# Mutating a minibinder against an Aspergillus O-methyltransferase domain protein

Target, an O-methyltransferase domain-containing protein from Aspergillus (possibly a single domain of it): MTSSRHRSLKVPNSTYYLRRILRDYPEAQGIKILKNLRAVMAHDSQTLIDEMVLPGTNVPWQATLANLSLMVSMGGKERSKEQWETLAELSDLCVAEVHTYDKSDNFSVIVMELR

Starting minibinder, 76 residues: QKLIVYPIPGLTRKQAVEFAKELGKLEKKGVDPEEAVPAALKKLAKKNPPDFDNLIIDPDDPDGIEIRPAAPAAPQ

Computed backbone of the complex, before any changes:
Amino acid sequence: MTSSRHRSLKVPNSTYYLRRILRDYPEAQGIKILKNLRAVMAHDSQTLIDEMVLPGTNVPWQATLANLSLMVSMGGKERSKEQWETLAELSDLCVAEVHTYDKSDNFSVIVMELR
Amino acid sequence: QKLIVYPIPGLTRKQAVEFAKELGKLEKKGVDPEEAVPAALKKLAKKNPPDFDNLIIDPDDPDGIEIRPAAPAAPQ
């Protein structure tokens, strides 16, 4: 534990931006990272997760070859929207919005807020 | 390696999306992420440069996050 006294300071109206961090961590470590951020979030704060958001975990049985190829080629580290929502919920956050800004690679901003 | 989390005051959700889009453009041009983040913030903060406290995440110590002030005189 580096310092609990730093966690007592909350920065109002802050946005915390994480780019391409959480894809390197399994769920348990992702929860710890997000809970540490949650501890410094004020009521009006938000956390922006800039990661790939895969098509849903319940891809229709008629899913195209392109969708299946993307899911297999990502190496299993990337998360669906449902998995991002689960990660947020387990960290006592909620996913407020998902904004896809690059459709070719499904890169998106996932907005997380305090519940 | 420690990860830098930028606490960015005052962004709307629309601005956050624009910030992420600019980062994506810079990444595709091969700009180093450590340089790309300040550049994207500067583009959004046209009136003033950003003045942020940095959060440092240690991915090898999941209990480890610290706030590092960006300037000696901490703003509110």

The site combined an exposed strand edge with neighbouring sheet and helix surfaces. The binder's first strand paired with target Thr15 and Tyr17 through backbone hydrogen bonds. Its first helix crossed target Leu48, His99 and Tyr101, with salt bridges at either end, while its later strands met the target helix bearing Ile33 and Asn36.

None of these binders was made or assayed, so all structures and binding effects are computed predictions.

## L3M

Binder Leu3, in the first strand, rested against target Ile21. Carrying L3M, the binder was predicted to bind about as well as the starting design, which remained the current lead. Met3 also reached target Ile33, but binder Ile57 lost that residue, so the contact may simply have changed hands.

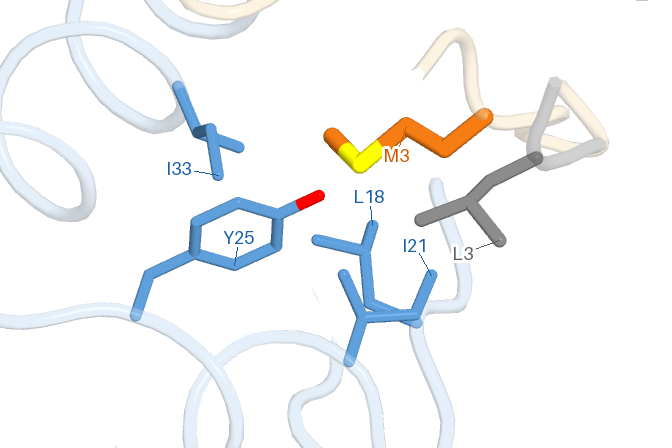
L3M, with the old side chain in gray, the new one in orange, and target Leu18, Ile21, Tyr25 and Ile33 in blue. Only one of the repeated predictions is pictured each time, with dashes for its possible hydrogen bonds; the text goes by what most predictions agree on, which may be fewer bonds.

## P7Y

Binder Pro7 sat in the pairing strand, against target Tyr16. Per the model, P7Y probably boosted affinity by a large margin, and this design became the current lead. Tyr7 kept that contact and added target Ser14. Proline lacks a backbone NH and fits strands poorly, so its removal may have mattered as much as the longer reach.

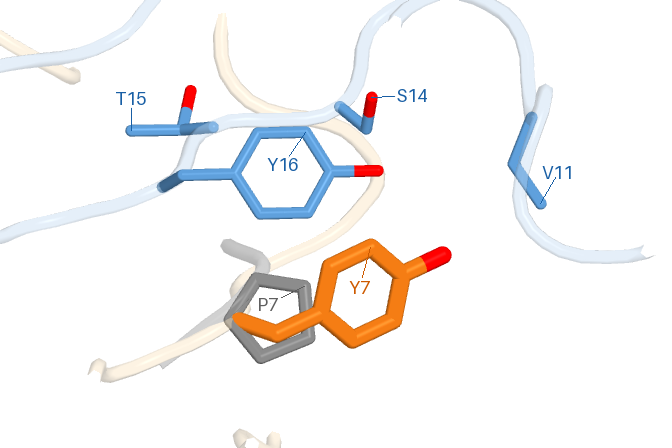
P7Y beside target Val11, Ser14, Thr15 and Tyr16.

## E27M

Glu27, on the binder's helix, formed a salt bridge with target Arg19. Against the current lead, the E27M variant won on predicted affinity and was carried forward. Met27 lay along Arg19 without the charge pair, and binder Ala20 gained target Leu48. An exposed salt bridge often barely repays the cost of shedding water, so covering the arginine's hydrocarbon stem may have been worth more.

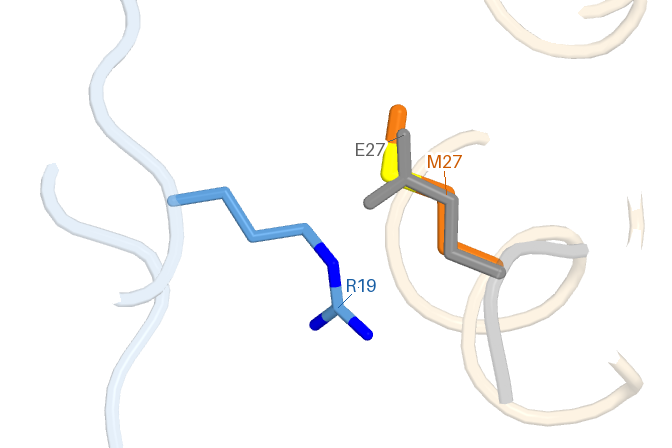
E27M beside target Arg19.

## I4V, L55P and E66G

These mutations spanned the binder's strands: Ile4 grazed target Ile21, Leu55 met target Tyr16, and Glu66 met target Ser4. With all three, the binder was predicted to be weaker than the current lead. Pro55 and Gly66 held no lasting contacts, Val4 made only glancing ones, and the pose shifted. Proline and glycine could both have weakened the binder's sheet, though neither was tried alone.

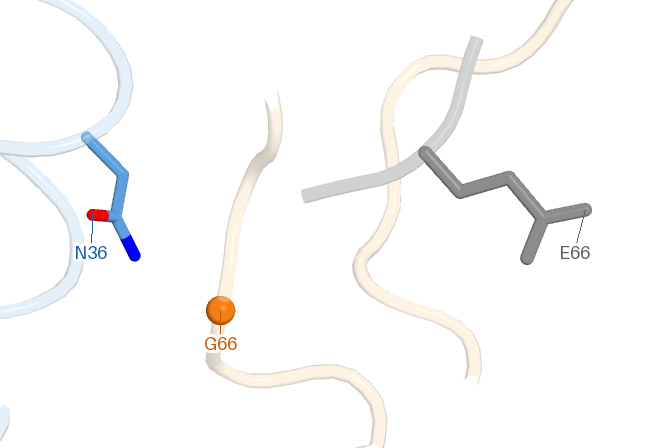
E66G near target Asn36, with the old binder overlaid on the new pose.

## G64N

Gly64, in the binder's third strand, only brushed target Asn36. Per the model, G64N probably left affinity unchanged, and it was not kept. Asn64 merely skimmed target Arg5, consistent with a peripheral position.

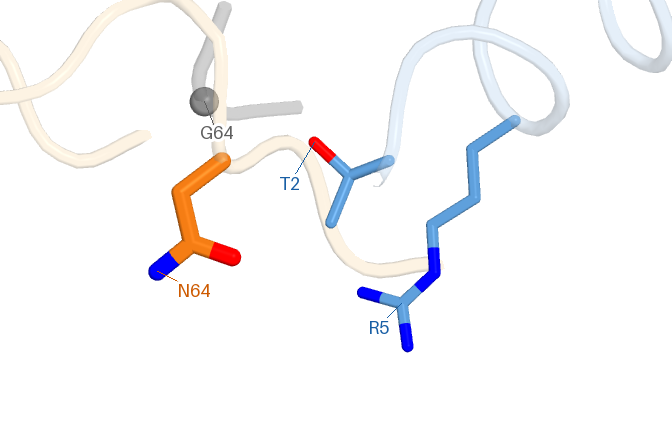
G64N near target Thr2 and Arg5.

## K21I

Lys21, on the binder's helix, leaned on target Tyr101. The K21I variant tied with the current lead on predicted affinity and was set aside. Ile21 kept the same contact, suggesting that the ring needed hydrocarbon surface here more than a charge.

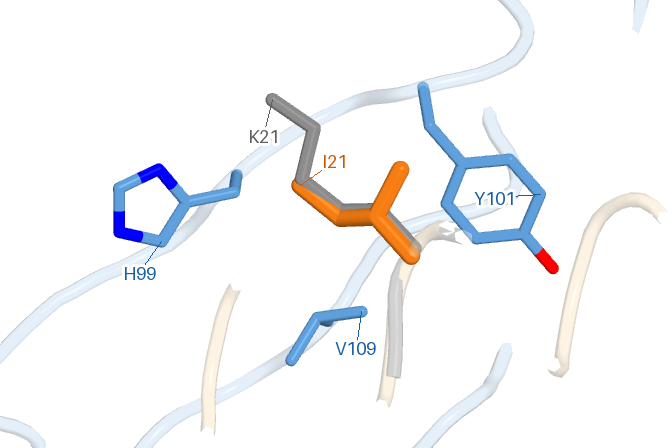
K21I with target His99, Tyr101 and Val109.

## Q1P

Gln1, at the binder's N-terminus, had no stable partner on the target. Carrying Q1P, the binder was predicted to be no different from the current lead, which stood. Pro1 was equally unengaged, which probably explained the tolerance.

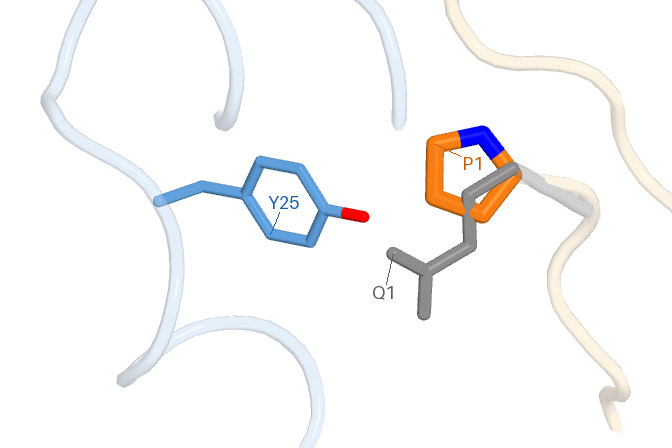
Q1P near target Tyr25.

## Y7M

Binder Tyr7 contacted target Leu9, Ser14 and Tyr16 in the current lead. Per the model, Y7M probably did not alter affinity, and tyrosine stayed. Met7 lost Leu9 but still spanned Ser14 and Tyr16, so an aromatic ring appeared unnecessary.

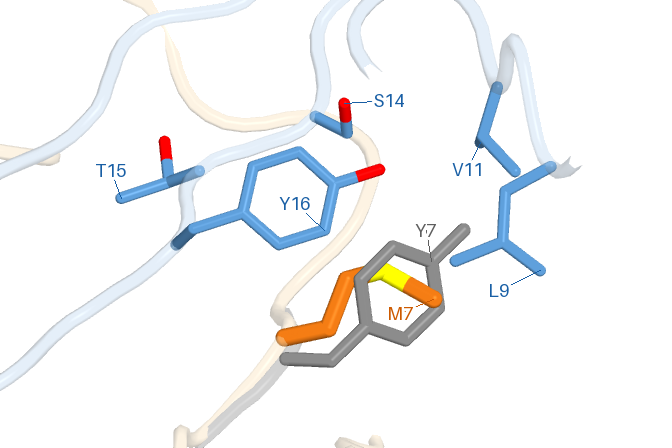
Y7M with target Leu9, Ser14 and Tyr16.

## Y7K, G24V and E66T

Binder Tyr7 covered target Leu9, Ser14 and Tyr16, and binder Glu66 met target Ser4. Gly24, on the binder's helix, lightly touched target Tyr17, Arg19, Asp50 and Tyr101. Against the current lead, the triple variant lost on predicted affinity.

Lys7 retained Ser14 and Tyr16, Thr66 disengaged, and Val24 met target His99, Tyr101 and Val109 in a shifted pose. Binder Val5 also lost target Tyr16. Added bulk at position 24 may have displaced the helix, but the mutations could not be judged separately.

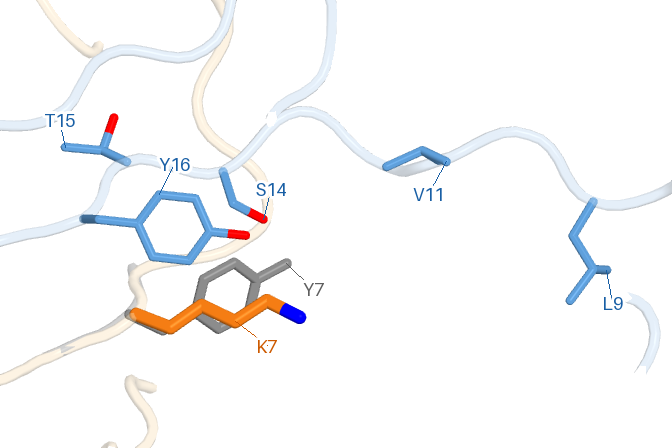
Y7K with target Leu9, Ser14 and Tyr16.

## K25E

Lys25, on the binder's helix, lay against target Tyr101. Carrying K25E, the binder was expected to bind more weakly than the current lead. Glu25 had no persistent target contact, and farther along the helix binder Arg13 lost its hydrogen bond to target Gln46. Glutamate offers an aromatic ring less hydrocarbon than lysine does, and nearby target Asp102 may have repelled it.

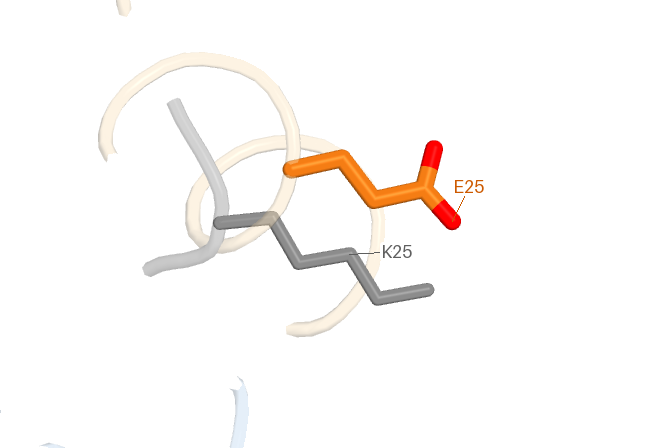
K25E with the old binder overlaid on the new pose and no target residue near enough to draw.

## Q1V, K25M and M27D

Binder Gln1 was free of the target, while helix residues Lys25 and Met27 contacted target Tyr101 and Arg19, respectively. Per the model, the combination probably lowered affinity.

Val1 only grazed target Tyr25, and Met25 scarcely reached Tyr101. Asp27 formed salt bridges with target Arg19 and Arg20, yet these did not rescue the design. That agreed with the earlier preference for methionine over an acid, although the loosened Tyr101 contact could also have been responsible.

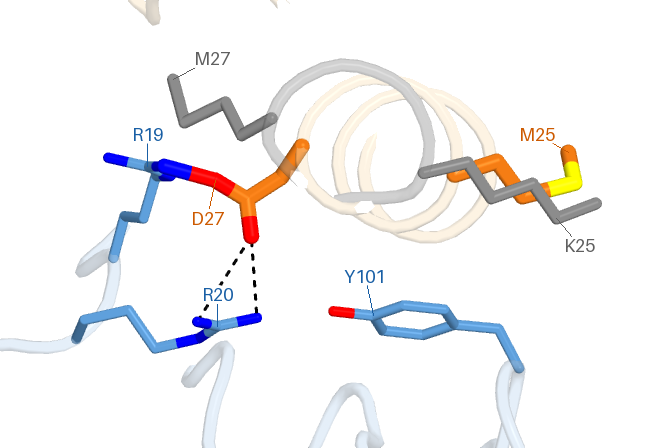
M27D and K25M with target Arg19, Arg20 and Tyr101.

## K28E

Lys28, on the binder's helix, touched target Phe107 and formed salt bridges with target Asp102 and Asp105. The K28E variant tied on predicted affinity, leaving the current lead in place. Glu28 kept Phe107 and switched to target Arg19 and Arg20. With acidic and basic partners both in reach, either charge apparently served.

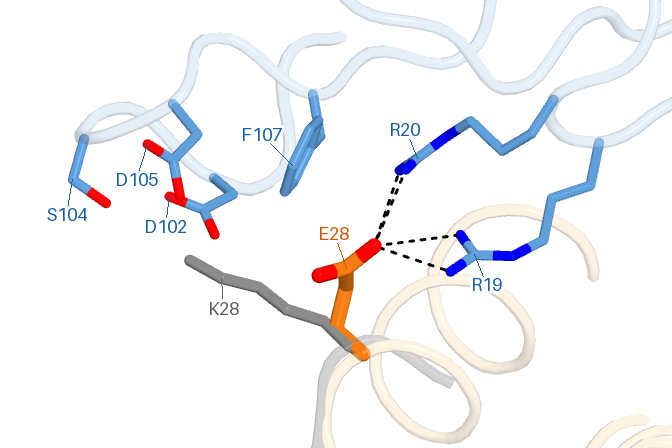
K28E among target Arg19, Arg20, Asp102, Asp105 and Phe107.

## Y7I

Tyr7, in the binder's pairing strand, spanned target Leu9, Ser14 and Tyr16. With Y7I, the binder was predicted to be weaker than the current lead. Ile7 held only Tyr16, and binder Leu11 lost its backbone hydrogen bond to target Asn13. Isoleucine suits strands well, so the likelier problem was its short, branched shape, which missed the Ser14 contact that tyrosine and methionine made.

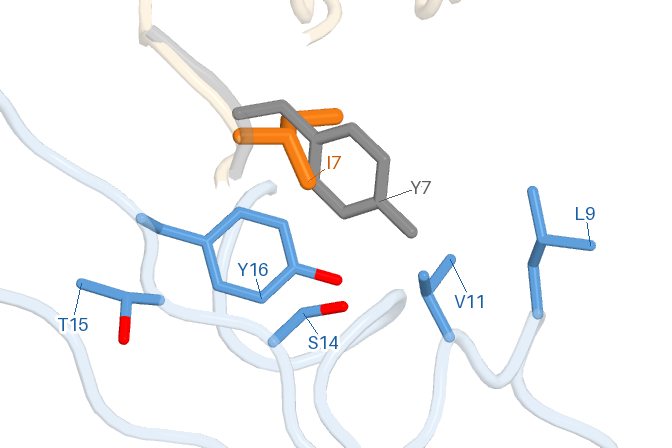
Y7I with target Leu9, Ser14 and Tyr16.

## K25W

Binder Lys25 reached from the helix to target Tyr101. Per the model, K25W probably made no difference to affinity, and it was not adopted. Trp25 kept Tyr101 and added target Asp102. Set beside K25E, this suggested that holding Tyr101 mattered and extra surface added little.

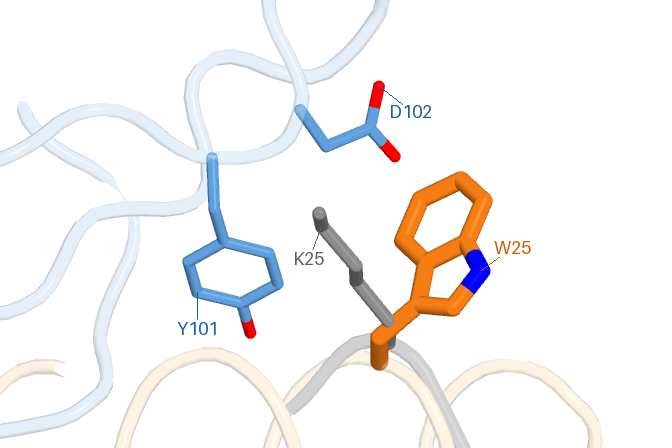
K25W beside target Tyr101 and Asp102.

## A20W, G24Y and M27D

On the binder's helix, Ala20 nestled among target Tyr17, Leu48 and Val109, Gly24 skimmed the target's sheet, and Met27 covered target Arg19. Against the current lead, this variant lost heavily on predicted affinity.

Trp20 gave up Tyr17 and added target His99 and Tyr101, Tyr24 met target Tyr101 and Asp102, and Asp27 paired with Arg19. Binder Arg13 lost its hydrogen bond to target Gln46 and its contact with target Val111. The large rings may have kept the helix from seating closely, though their effect was confounded with the loss of Met27.

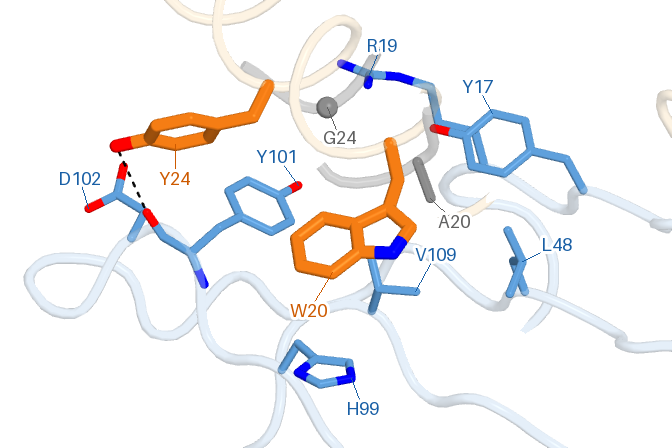
A20W and G24Y with target Tyr17, Leu48, His99, Tyr101, Asp102 and Val109.

## I8P, D60K and I67V

Binder Ile8 paired with the backbone of target Thr15, loop residue Asp60 brushed target Gln29, and Ile67 in the third strand touched target Leu9. Carrying these mutations, the binder was modelled as weaker than the current lead.

The pose shifted, leaving Pro8 just grazing target Asn13, Lys60 unengaged and Val67 against target Leu37. Proline cannot donate a backbone hydrogen bond, which made disrupted strand pairing a plausible cause, though I8P was not isolated.

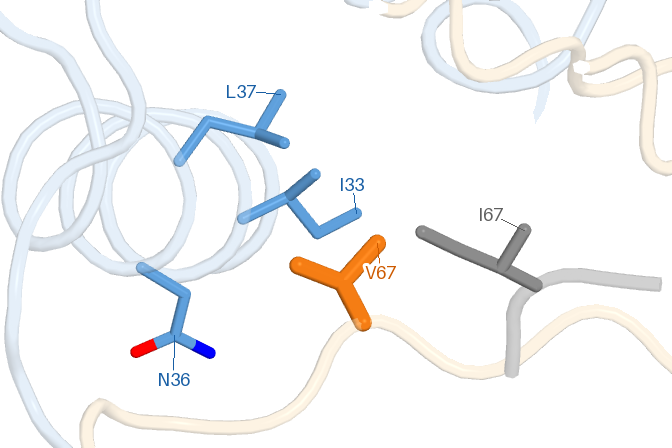
I67V near target Ile33, Asn36 and Leu37, with the old binder overlaid on the new pose.

## Y7M, K28N and G64D

Binder Tyr7 covered target Leu9, Ser14 and Tyr16; Lys28 engaged target Asp102, Asp105 and Phe107; and Gly64 brushed target Asn36. Per the model, these mutations together probably boosted affinity, and the design became the current lead.

Met7 retained Ser14 and Tyr16, while Asp64 found no regular partner. Asn28 kept Phe107 and hydrogen-bonded to target Arg19 and Arg20. A neutral amide may suit this patch of mixed charge. However, only Y7M had been tried alone, without benefit, so the gain could not be assigned to one mutation.

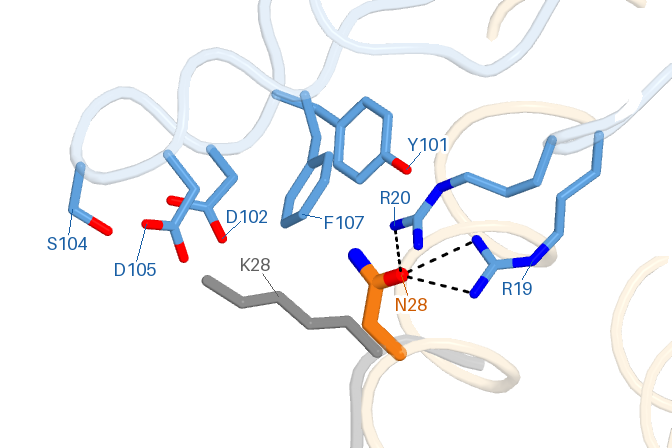
K28N among target Arg19, Arg20, Asp102, Asp105 and Phe107.

## L23A

Leu23, on the binder's helix, rested on target Tyr17. Against the current lead, the L23A variant tied on predicted affinity and was not kept. Ala23 still touched Tyr17, and binder Met27 now reached it too, perhaps making up for the lost bulk.

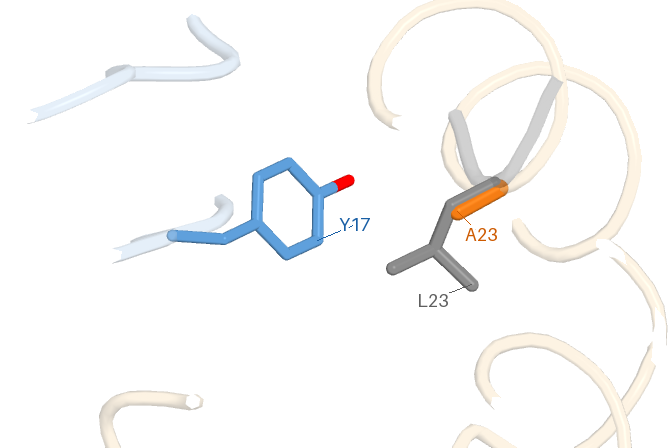
L23A beside target Tyr17.

## P7M, E27M, K28N and G64D together

The best design carried these four changes and was predicted to bind far better than the starting one, with a confidently modelled interface.

Its sequence: QKLIVYMIPGLTRKQAVEFAKELGKLMNKGVDPEEAVPAALKKLAKKNPPDFDNLIIDPDDPDDIEIRPAAPAAPQ

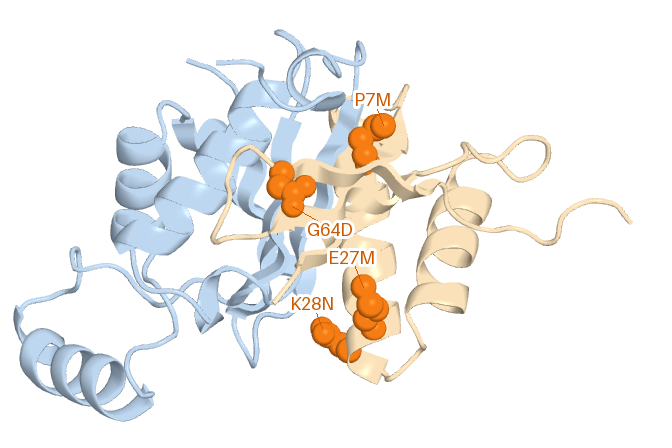
The final complex, with the target in pale blue, the binder in pale orange and side chains changed from the start as orange spheres.

## What the target wants from a binder

The predictions favored intact backbone pairing from binder residues 6, 8, 10 and 11 to target Tyr17, Thr15 and Asn13. Position 7 gave the largest gain and did best with a long side chain, tyrosine or methionine, spanning target Ser14 and Tyr16. Proline and isoleucine fared worse there.

On the binder's helix, the predictions favored side chains at 21 and 25 that could lie against target Tyr101, and methionine at 27 over target Arg19. Asparagine at 28 was supported only in combination. Binder Val5, against target Tyr16 and Leu18, and binder Arg13, paired with target Glu97 and Glu113, looked important but were never varied. Single substitutions at binder positions 1, 3, 23 and 64 changed little.

The predictions argued against glutamate at binder position 25 and against acids at 27, even when the latter formed salt bridges. They also disfavored bulk at 20 and 24 and new proline or glycine in the binder's strands, although those warnings came only from designs with several mutations.